Nanobody variants against the CST complex subunit Ten1

The starting design was a 118-residue nanobody (VHH) modelled against Ten1 from Dothideomycetes, with all three CDRs touching a patch of target loops, strands and helix. Nothing here was measured at the bench: the structures and the effects of the changes are all predictions.

Target sequence, possibly a single domain: MSGPVPSNLVLLGDLGKCAPGTKVRFLGCVEEYVIKTGTLRLKHDFSASSAPVVANVDIEHVLERVKRSDLELGTWLNVIGHVEHRPEKGVFIQAVAIWDAGNVDLKAYEKAVEKRKEVG

Starting nanobody: QVQLVEYGGGSVQAGGYLRLSCVASGSTSKIKIHGWYRQAPGKERELVASINTLDFTEYADSVKGRFTISRDNAKNTVYLQMNSLKPEDTAVYYCAAKVTLSSDDAYWGQGTQVTVSS

Predicted complex (target, then binder):
Amino acid sequence: MSGPVPSNLVLLGDLGKCAPGTKVRFLGCVEEYVIKTGTLRLKHDFSASSAPVVANVDIEHVLERVKRSDLELGTWLNVIGHVEHRPEKGVFIQAVAIWDAGNVDLKAYEKAVEKRKEVG
Amino acid sequence: QVQLVEYGGGSVQAGGYLRLSCVASGSTSKIKIHGWYRQAPGKERELVASINTLDFTEYADSVKGRFTISRDNAKNTVYLQMNSLKPEDTAVYYCAAKVTLSSDDAYWGQGTQVTVSS
Repeated sequence: MSGPVPSNLVLLGDLGKCAPGTKVRFLGCVEEYVIKTGTLRLKHDFSASSAPVVANVDIEHVLERVKRSDLELGTWLNVIGHVEHRPEKGVFIQAVAIWDAGNVDLKAYEKAVEKRKEVG
Repeated sequence: QVQLVEYGGGSVQAGGYLRLSCVASGSTSKIKIHGWYRQAPGKERELVASINTLDFTEYADSVKGRFTISRDNAKNTVYLQMNSLKPEDTAVYYCAAKVTLSSDDAYWGQGTQVTVSS
């Protein structure tokens, strides 16, 4: 019996450091939804002192499981997906799941990510 | 696997109104995006409006505020309401449907002529 492949809990800003194919879980805030390509662009205002990093999340294969409210500007989402590096497009994630994060505590999330790095 | 038929084209005076319909048949549950495109003589086909399964829409800048795309899932029909028509809107209008977003492939209707007289 096999279980689901575990995902690496990461910060959106660190997705570019992940190897292609890595299964990740991260938080992001909807900045734009590109209808033509099924691409959801997410930001994290985590590091105000640097240029914001945008994650491009391909939601084509999860589209029937998302609600309209999940894709509205300013919504915080959990994302599970696989990392793809597309140099001309930036960080690209092939979504396996997305869902509304609700009232997210960004500081608690940061601590959880840092703790996962210490363990491994 | 998807067939599209456009209705509602015709001739109107500038400032007038038309409503186009696109009726889809076949594997319509697989459609992820419907779109309206237009092609004027000597010009490339251009996107006018698109709508996805969650009713998110996109419009060409030249038609924003004047055209509205909508859909009726029960009738497998997509509409383009065209208000405040200008002679520059004269073109053949095509309905399109995409079942795969990672490809440029689309199903197309035969097109319907819209002519706007000054």

Residues are numbered sequentially along each chain, without an antibody numbering scheme. In CDR1, Lys32 formed a salt bridge with target Glu60, and Ile33 lay against target Ile35 and Lys36. In CDR2, Asn52 hydrogen-bonded to target Tyr33 and touched Ile35, Leu54 and Asp55 made backbone hydrogen bonds to target Arg68, and Phe56 nestled among the target's Tyr33, Ile35, Arg68 and Leu71. In CDR3, Leu101 rested on target Thr37 and Glu60, and both it and Ser102 made backbone hydrogen bonds to Glu60.

Each variant was built on and compared with the current lead, initially the starting design. All changes were to the nanobody.

Variant 1. S102R, in CDR3, outperformed the starting design in silico. In place of serine's backbone hydrogen bond to target Glu60, arginine formed salt bridges with the target's Asp58 and Glu84, hydrogen-bonded to Gln94 and lay against Arg86. Reaching these acidic strand residues probably outweighed both the like charge of Arg86 and the loss of the binder's Lys32 salt bridge. This became the current lead.

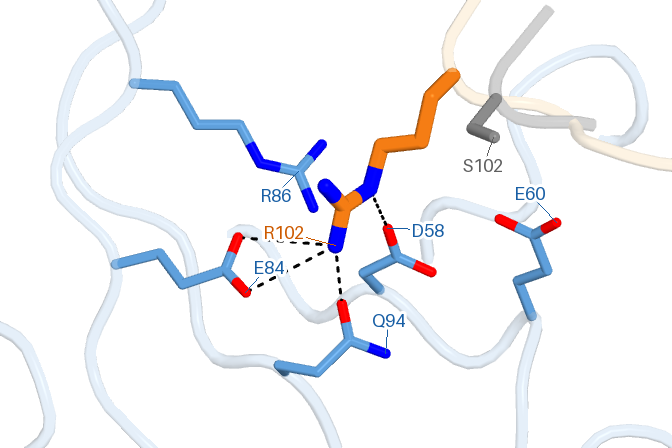
S102R with target Asp58, Glu60, Glu84, Arg86 and Gln94; close-ups show the old side chain in gray, the new one in orange and target residues in blue. The close-ups each come from a single predicted structure, whose polar contacts are dashed; the description keeps to bonds found in a majority of the models.

Variant 2. T53Y and D55Y, both in CDR2, ranked far lower. Thr53 had only grazed target Leu63, whereas tyrosine lay against Leu63 and Glu64. Tyr55 kept the backbone hydrogen bond to target Arg68, and the binder's Leu54 and Glu58 gained packing. These added contacts did not explain the drop, and the pair was discarded.

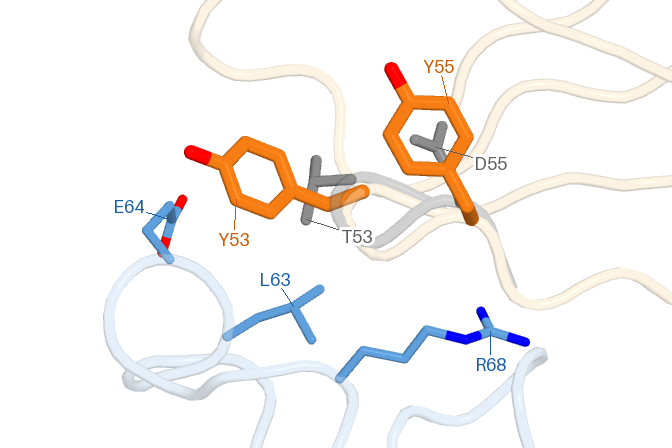
T53Y and D55Y with target Leu63, Glu64 and Arg68.

Variant 3. L54H, in CDR2, ranked about level with the current lead. Histidine kept leucine's contacts with target Leu63, Val66 and Arg68, added packing against Lys67 and Arg68, and hydrogen-bonded to the Val66 backbone. Elsewhere, the binder's Lys32 regained its salt bridge and Glu58 met target Ile35, while Asn52 and Arg102 lost packing. Gains and losses may have cancelled, and leucine stayed.

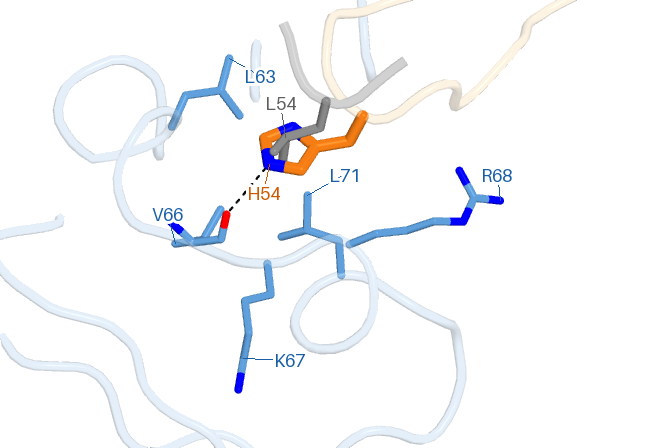
L54H with target Leu63, Val66, Lys67, Arg68 and Leu71.

Variant 4. F56T in CDR2 with D104N in CDR3 was computed to be highly unfavorable. The complex could not be placed reliably, leaving no new contacts to read. Asp104 had only brushed target Lys36, so removing the well-packed Phe56 ring was the likelier cause, although the changes were not separated. Neither was kept.

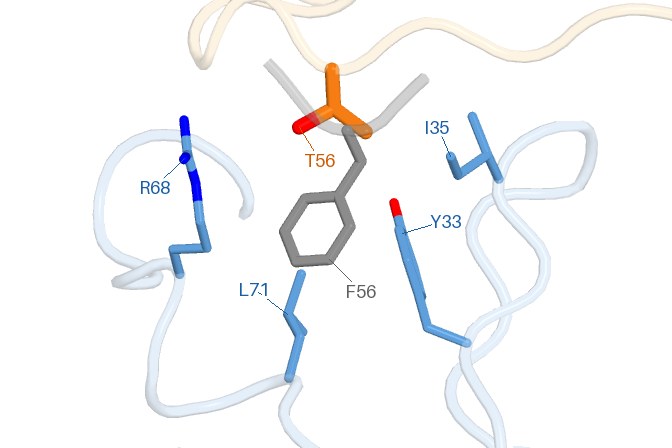
F56T with target Tyr33, Ile35, Arg68 and Leu71.

Variant 5. F56Y with D104S underperformed in silico. Tyrosine touched the same target residues as phenylalanine, while Ser104 made no consistent contact. The binder's Ile33 lost target Lys36, and its Glu58 gained Ile35. A hydroxyl may be unwelcome in this largely nonpolar site, but losing the acid near Lys36 could also have mattered. The current lead stood.

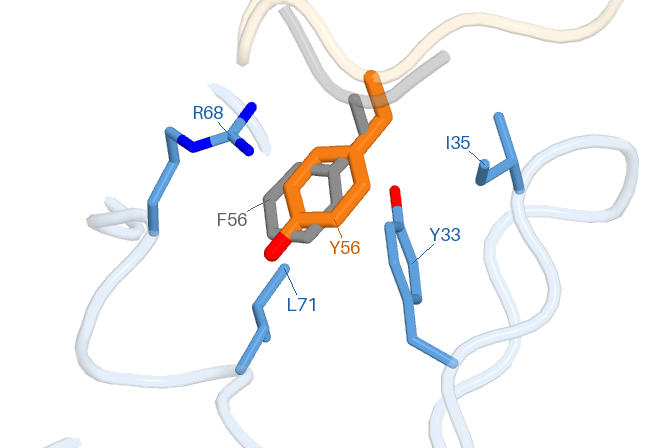
F56Y with target Tyr33, Ile35, Arg68 and Leu71.

Variant 6. T53Y alone was far inferior by the score. Tyrosine again lay against target Leu63 and Glu64, and the binder's Arg102 stopped packing against target Arg86. This change was therefore enough to produce a drop like that of variant 2. The ring may be too bulky beside this helix, though the contacts did not show why. It was set aside.

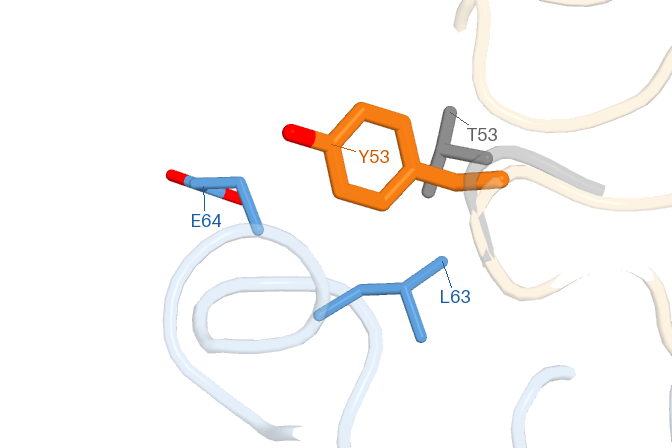
T53Y with target Leu63 and Glu64.

Variant 7. I33W in CDR1 with K98G in CDR3 ranked much lower, and no dependable binding geometry emerged. Ile33 had fitted against target Ile35 and Lys36, while Lys98 scarcely reached Lys36. Tryptophan may have crowded that target loop, or glycine may have loosened CDR3. Both were dropped.

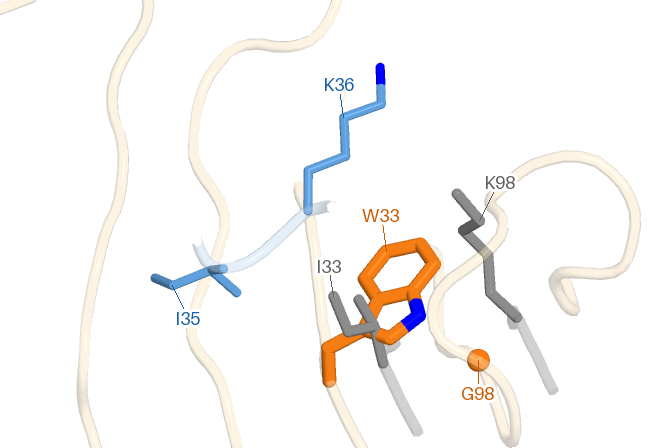
I33W and K98G with target Ile35 and Lys36.

Variant 8. K32H in CDR1 with L101D in CDR3 was expected to hurt binding severely. The model gave no trustworthy placement. Lys32 and Leu101 had both lain against target Glu60, so the pair removed a positive charge beside that acid and introduced a negative one. Repulsion was plausible, as was lost packing on target Thr37, but neither change could be singled out or was retained.

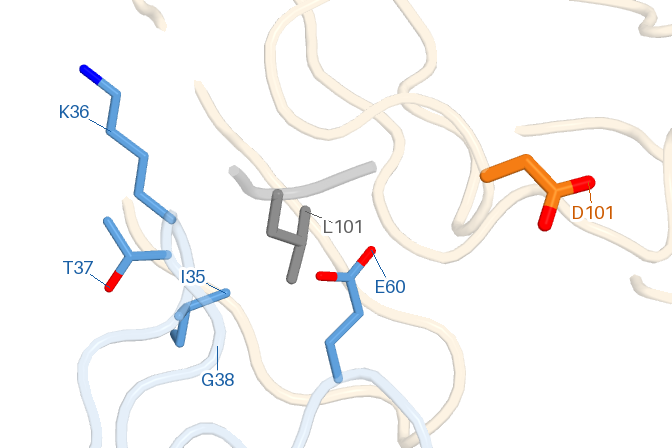
L101D, with the variant laid onto the earlier design's pose, beside target Ile35, Lys36, Thr37, Gly38 and Glu60.

Variant 9. E58K, in CDR2, underperformed by a wide margin in silico, leaving the nanobody's position uncertain. The binder's Glu58 had made only glancing contact with target Ile35 and Lys36. Reversing its charge may have set up repulsion with Lys36, which suggests that even a peripheral residue can matter electrostatically. Glutamate stayed.

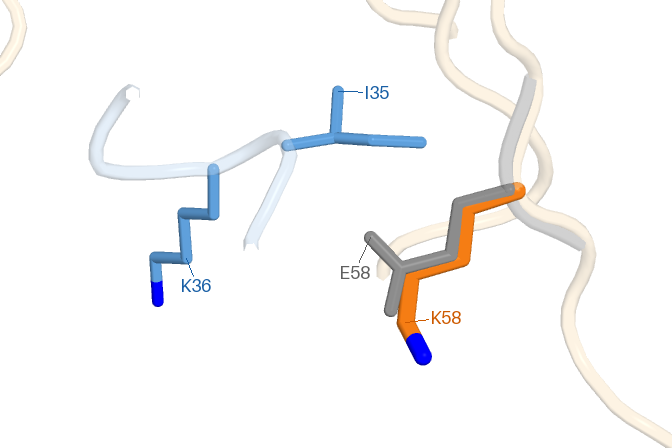
E58K with target Ile35 and Lys36.

Variant 10. F56S was computed to be strongly unfavorable. Serine kept contact with target Ile35 but lost Tyr33, Arg68 and Leu71. The binder's Leu54 picked up Leu71, while its Ile33 lost Lys36. As a lone change, this supported the inference that the site needs a large nonpolar side chain, and Phe56 remained.

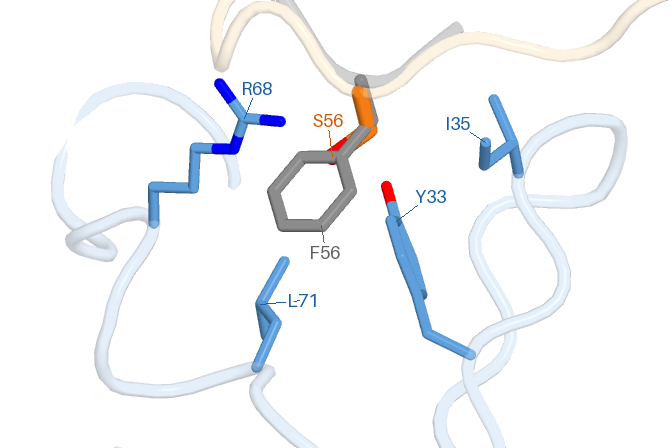
F56S with target Tyr33, Ile35, Arg68 and Leu71.

Variant 11. T53I ranked higher. Where threonine had barely reached target Leu63, isoleucine packed against Leu63 and Glu64, and the binder's Lys32 gained a salt bridge to Glu64. Tyrosine had touched the same helix residues, so shape probably made the difference: isoleucine keeps threonine's branching and adds nonpolar surface without a bulky ring. The current lead now carried S102R and T53I.

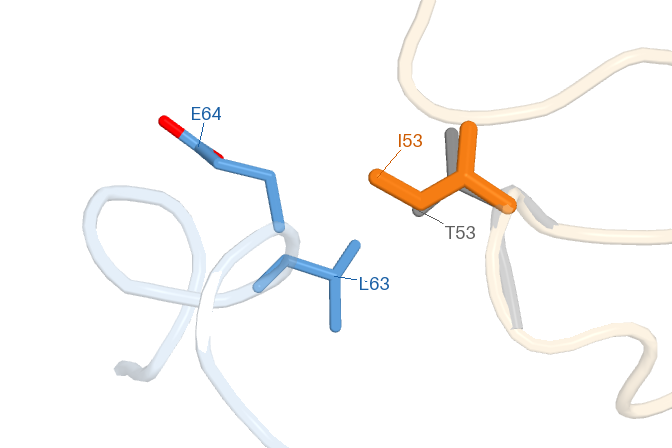
T53I with target Leu63 and Glu64.

Variant 12. T100R, in CDR3, was computed to be roughly neutral. Threonine's hydrogen bond to target Glu60 became a salt bridge. Trading one polar interaction for another apparently gained little, perhaps because a long charged side chain is costly to order and strip of water. The change was not adopted.

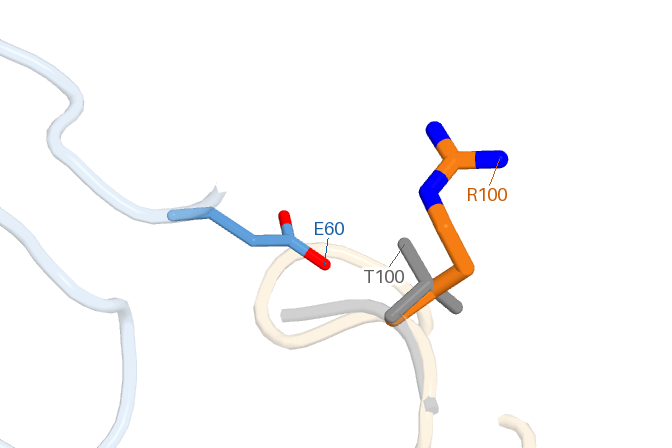
T100R with target Glu60.

Variant 13. I53Y with T100S was markedly inferior by the score and yielded no credible arrangement of the complex. The pair replaced the isoleucine lying on target Leu63 and Glu64 and the threonine bonded to Glu60. Earlier results made tyrosine the main suspect, although serine was never tested alone. The current lead was unchanged.

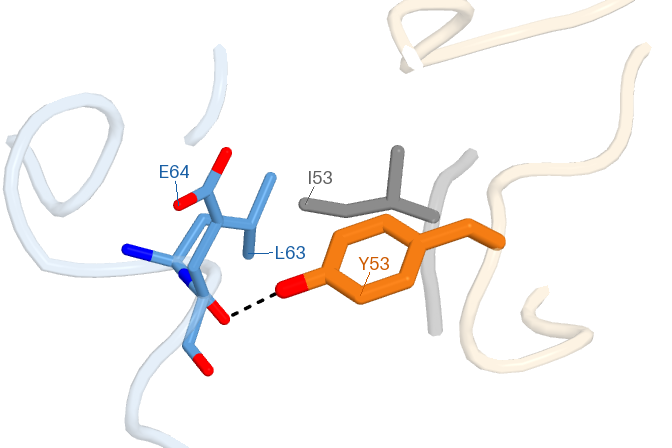
I53Y with target Leu63 and Glu64.

Variant 14. R102T was expected to hurt binding. In the current lead, arginine paired with target Glu84 and lay against Arg86, whereas threonine only skimmed Asp58 and Glu60. The binder's Thr100 also lost its hydrogen bond. A short, neutral side chain apparently could not replace arginine's reach and charge, so Arg102 stayed.

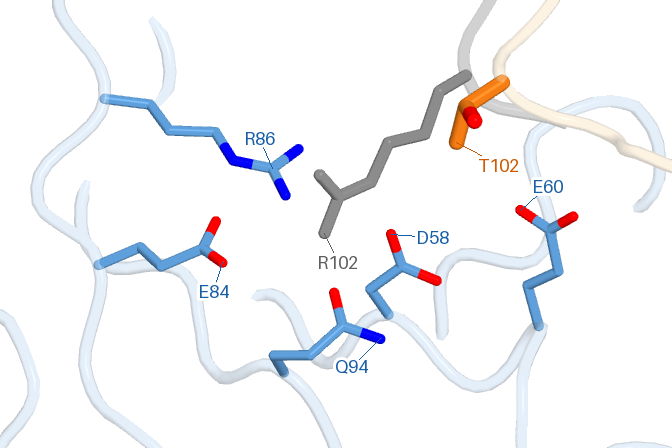
R102T with target Asp58, Glu60, Glu84, Arg86 and Gln94.

Variant 15. L101G with R102K ranked far below the current lead. Neither new residue held a stable contact, so the interactions with target Thr37, Glu60, Glu84 and Arg86 at these positions vanished. The binder's Thr100 lost its hydrogen bond too, while its Glu58 gained one to the target Lys36 backbone. Glycine may have unanchored CDR3, so lysine itself could not be judged. Neither change was carried forward.

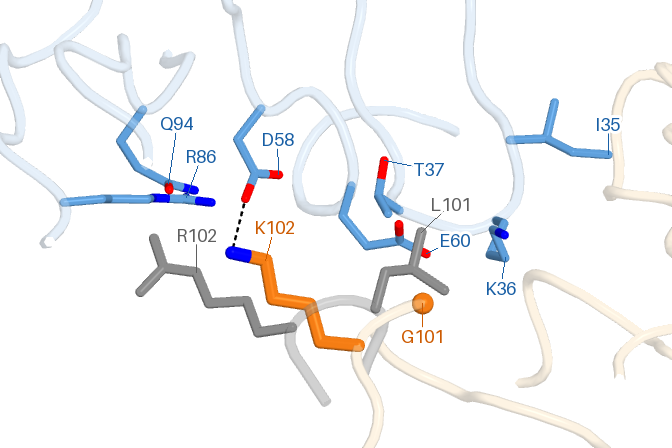
R102K and L101G with target Ile35, Lys36, Thr37, Asp58, Glu60, Arg86 and Gln94.

Variant 16. I33L in CDR1 with N52D in CDR2 was superior by the score. Like their predecessors, both residues touched target Ile35, and Asp52 hydrogen-bonded to target Tyr33. The binder's Lys32 switched its salt bridge from target Glu64 to Glu60, and Thr100 lost its hydrogen bond. Aspartate may accept the tyrosine's hydrogen bond more strongly, or leucine may fit better, but the contacts did not settle this. Both changes joined the current lead.

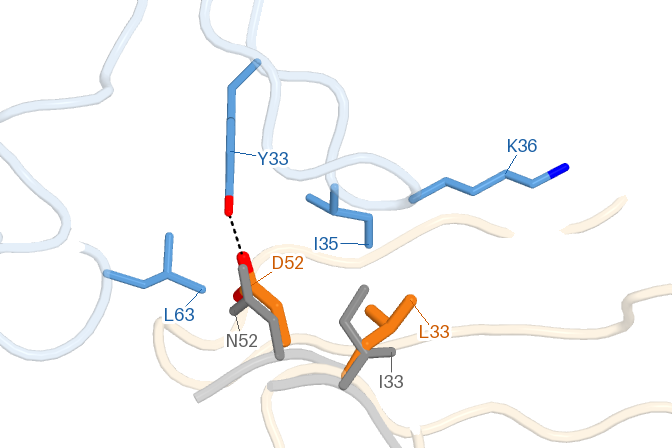
N52D and I33L with target Tyr33, Ile35, Lys36 and Leu63.

Variant 17. D52N with E58M was computed to be unfavorable. Asn52 kept the bond to target Tyr33 but lost Ile35, which Met58 touched just as glutamate had. The binder's Lys32 lost its salt bridge and Leu33 and Leu54 lost packing, while Thr100 regained its hydrogen bond. Removing two acids may have weakened the predicted attraction to nearby basic residues such as target Lys36, though their separate roles stayed unresolved. Both acids were retained.

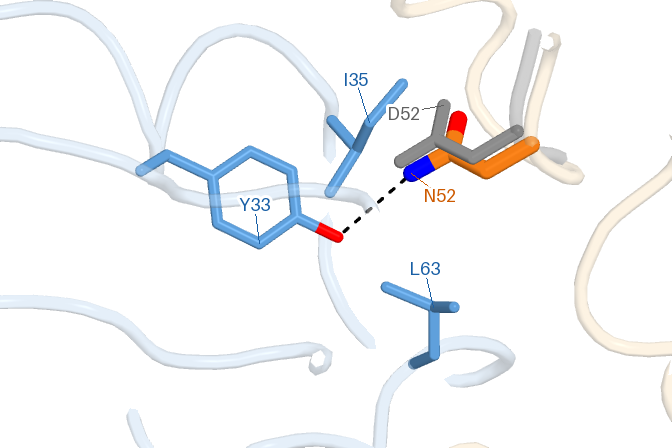
D52N with target Tyr33, Ile35 and Leu63.

Variant 18. T100F made little difference in silico. Threonine and phenylalanine alike scarcely touched target Glu60, suggesting that the ring found no useful surface. Threonine was kept.

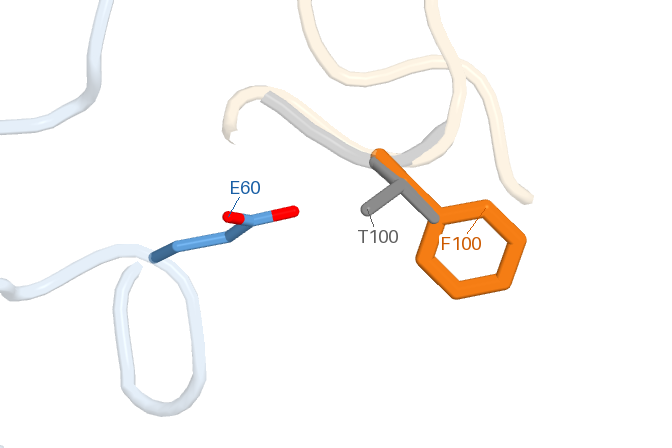
T100F with target Glu60.

The best design overall was variant 16, carrying I33L, N52D, T53I and S102R. It ranked far higher than the starting design, and its interface was predicted with confidence.

Final nanobody: QVQLVEYGGGSVQAGGYLRLSCVASGSTSKIKLHGWYRQAPGKERELVASIDILDFTEYADSVKGRFTISRDNAKNTVYLQMNSLKPEDTAVYYCAAKVTLRSDDAYWGQGTQVTVSS

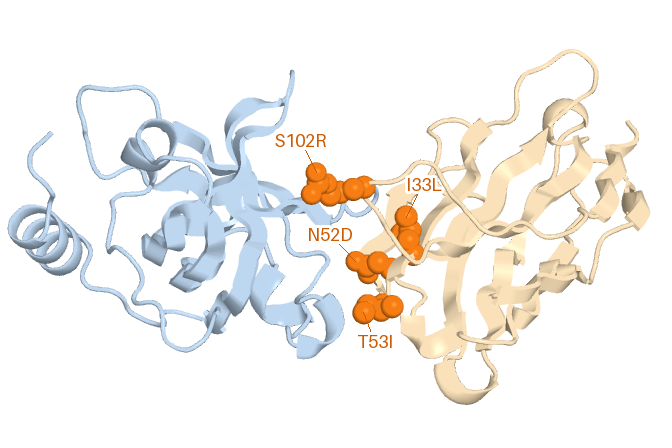
The whole final complex, with the target in pale blue, the binder in pale orange and side chains that differ from the start as orange spheres.

For this target, the predictions favor a nonpolar CDR2 face. Binder Phe56 fills the site formed by target Tyr33, Ile35, Arg68 and Leu71, and a compact Ile53 meets target Leu63 and Glu64. Binder positions 54 and 55 hold Arg68 through backbone hydrogen bonds. Leu33 and Asp52, favored as a pair, sit against target Ile35, with Asp52 also bonding to Tyr33.

Toward the target's acidic residues, the predictions favor a long, positive Arg102 reaching Glu84, with Lys32 and Leu101 left in place against Glu60. Binder position 54 tolerated histidine, and position 100 arginine or phenylalanine, without gain. The clearest things to avoid are tyrosine at 53, a small polar residue at 56 and lysine in place of the binder's Glu58. Tryptophan at 33, tyrosine at 56, and aspartate or glycine at 101 also look risky, though they were tested only alongside other changes.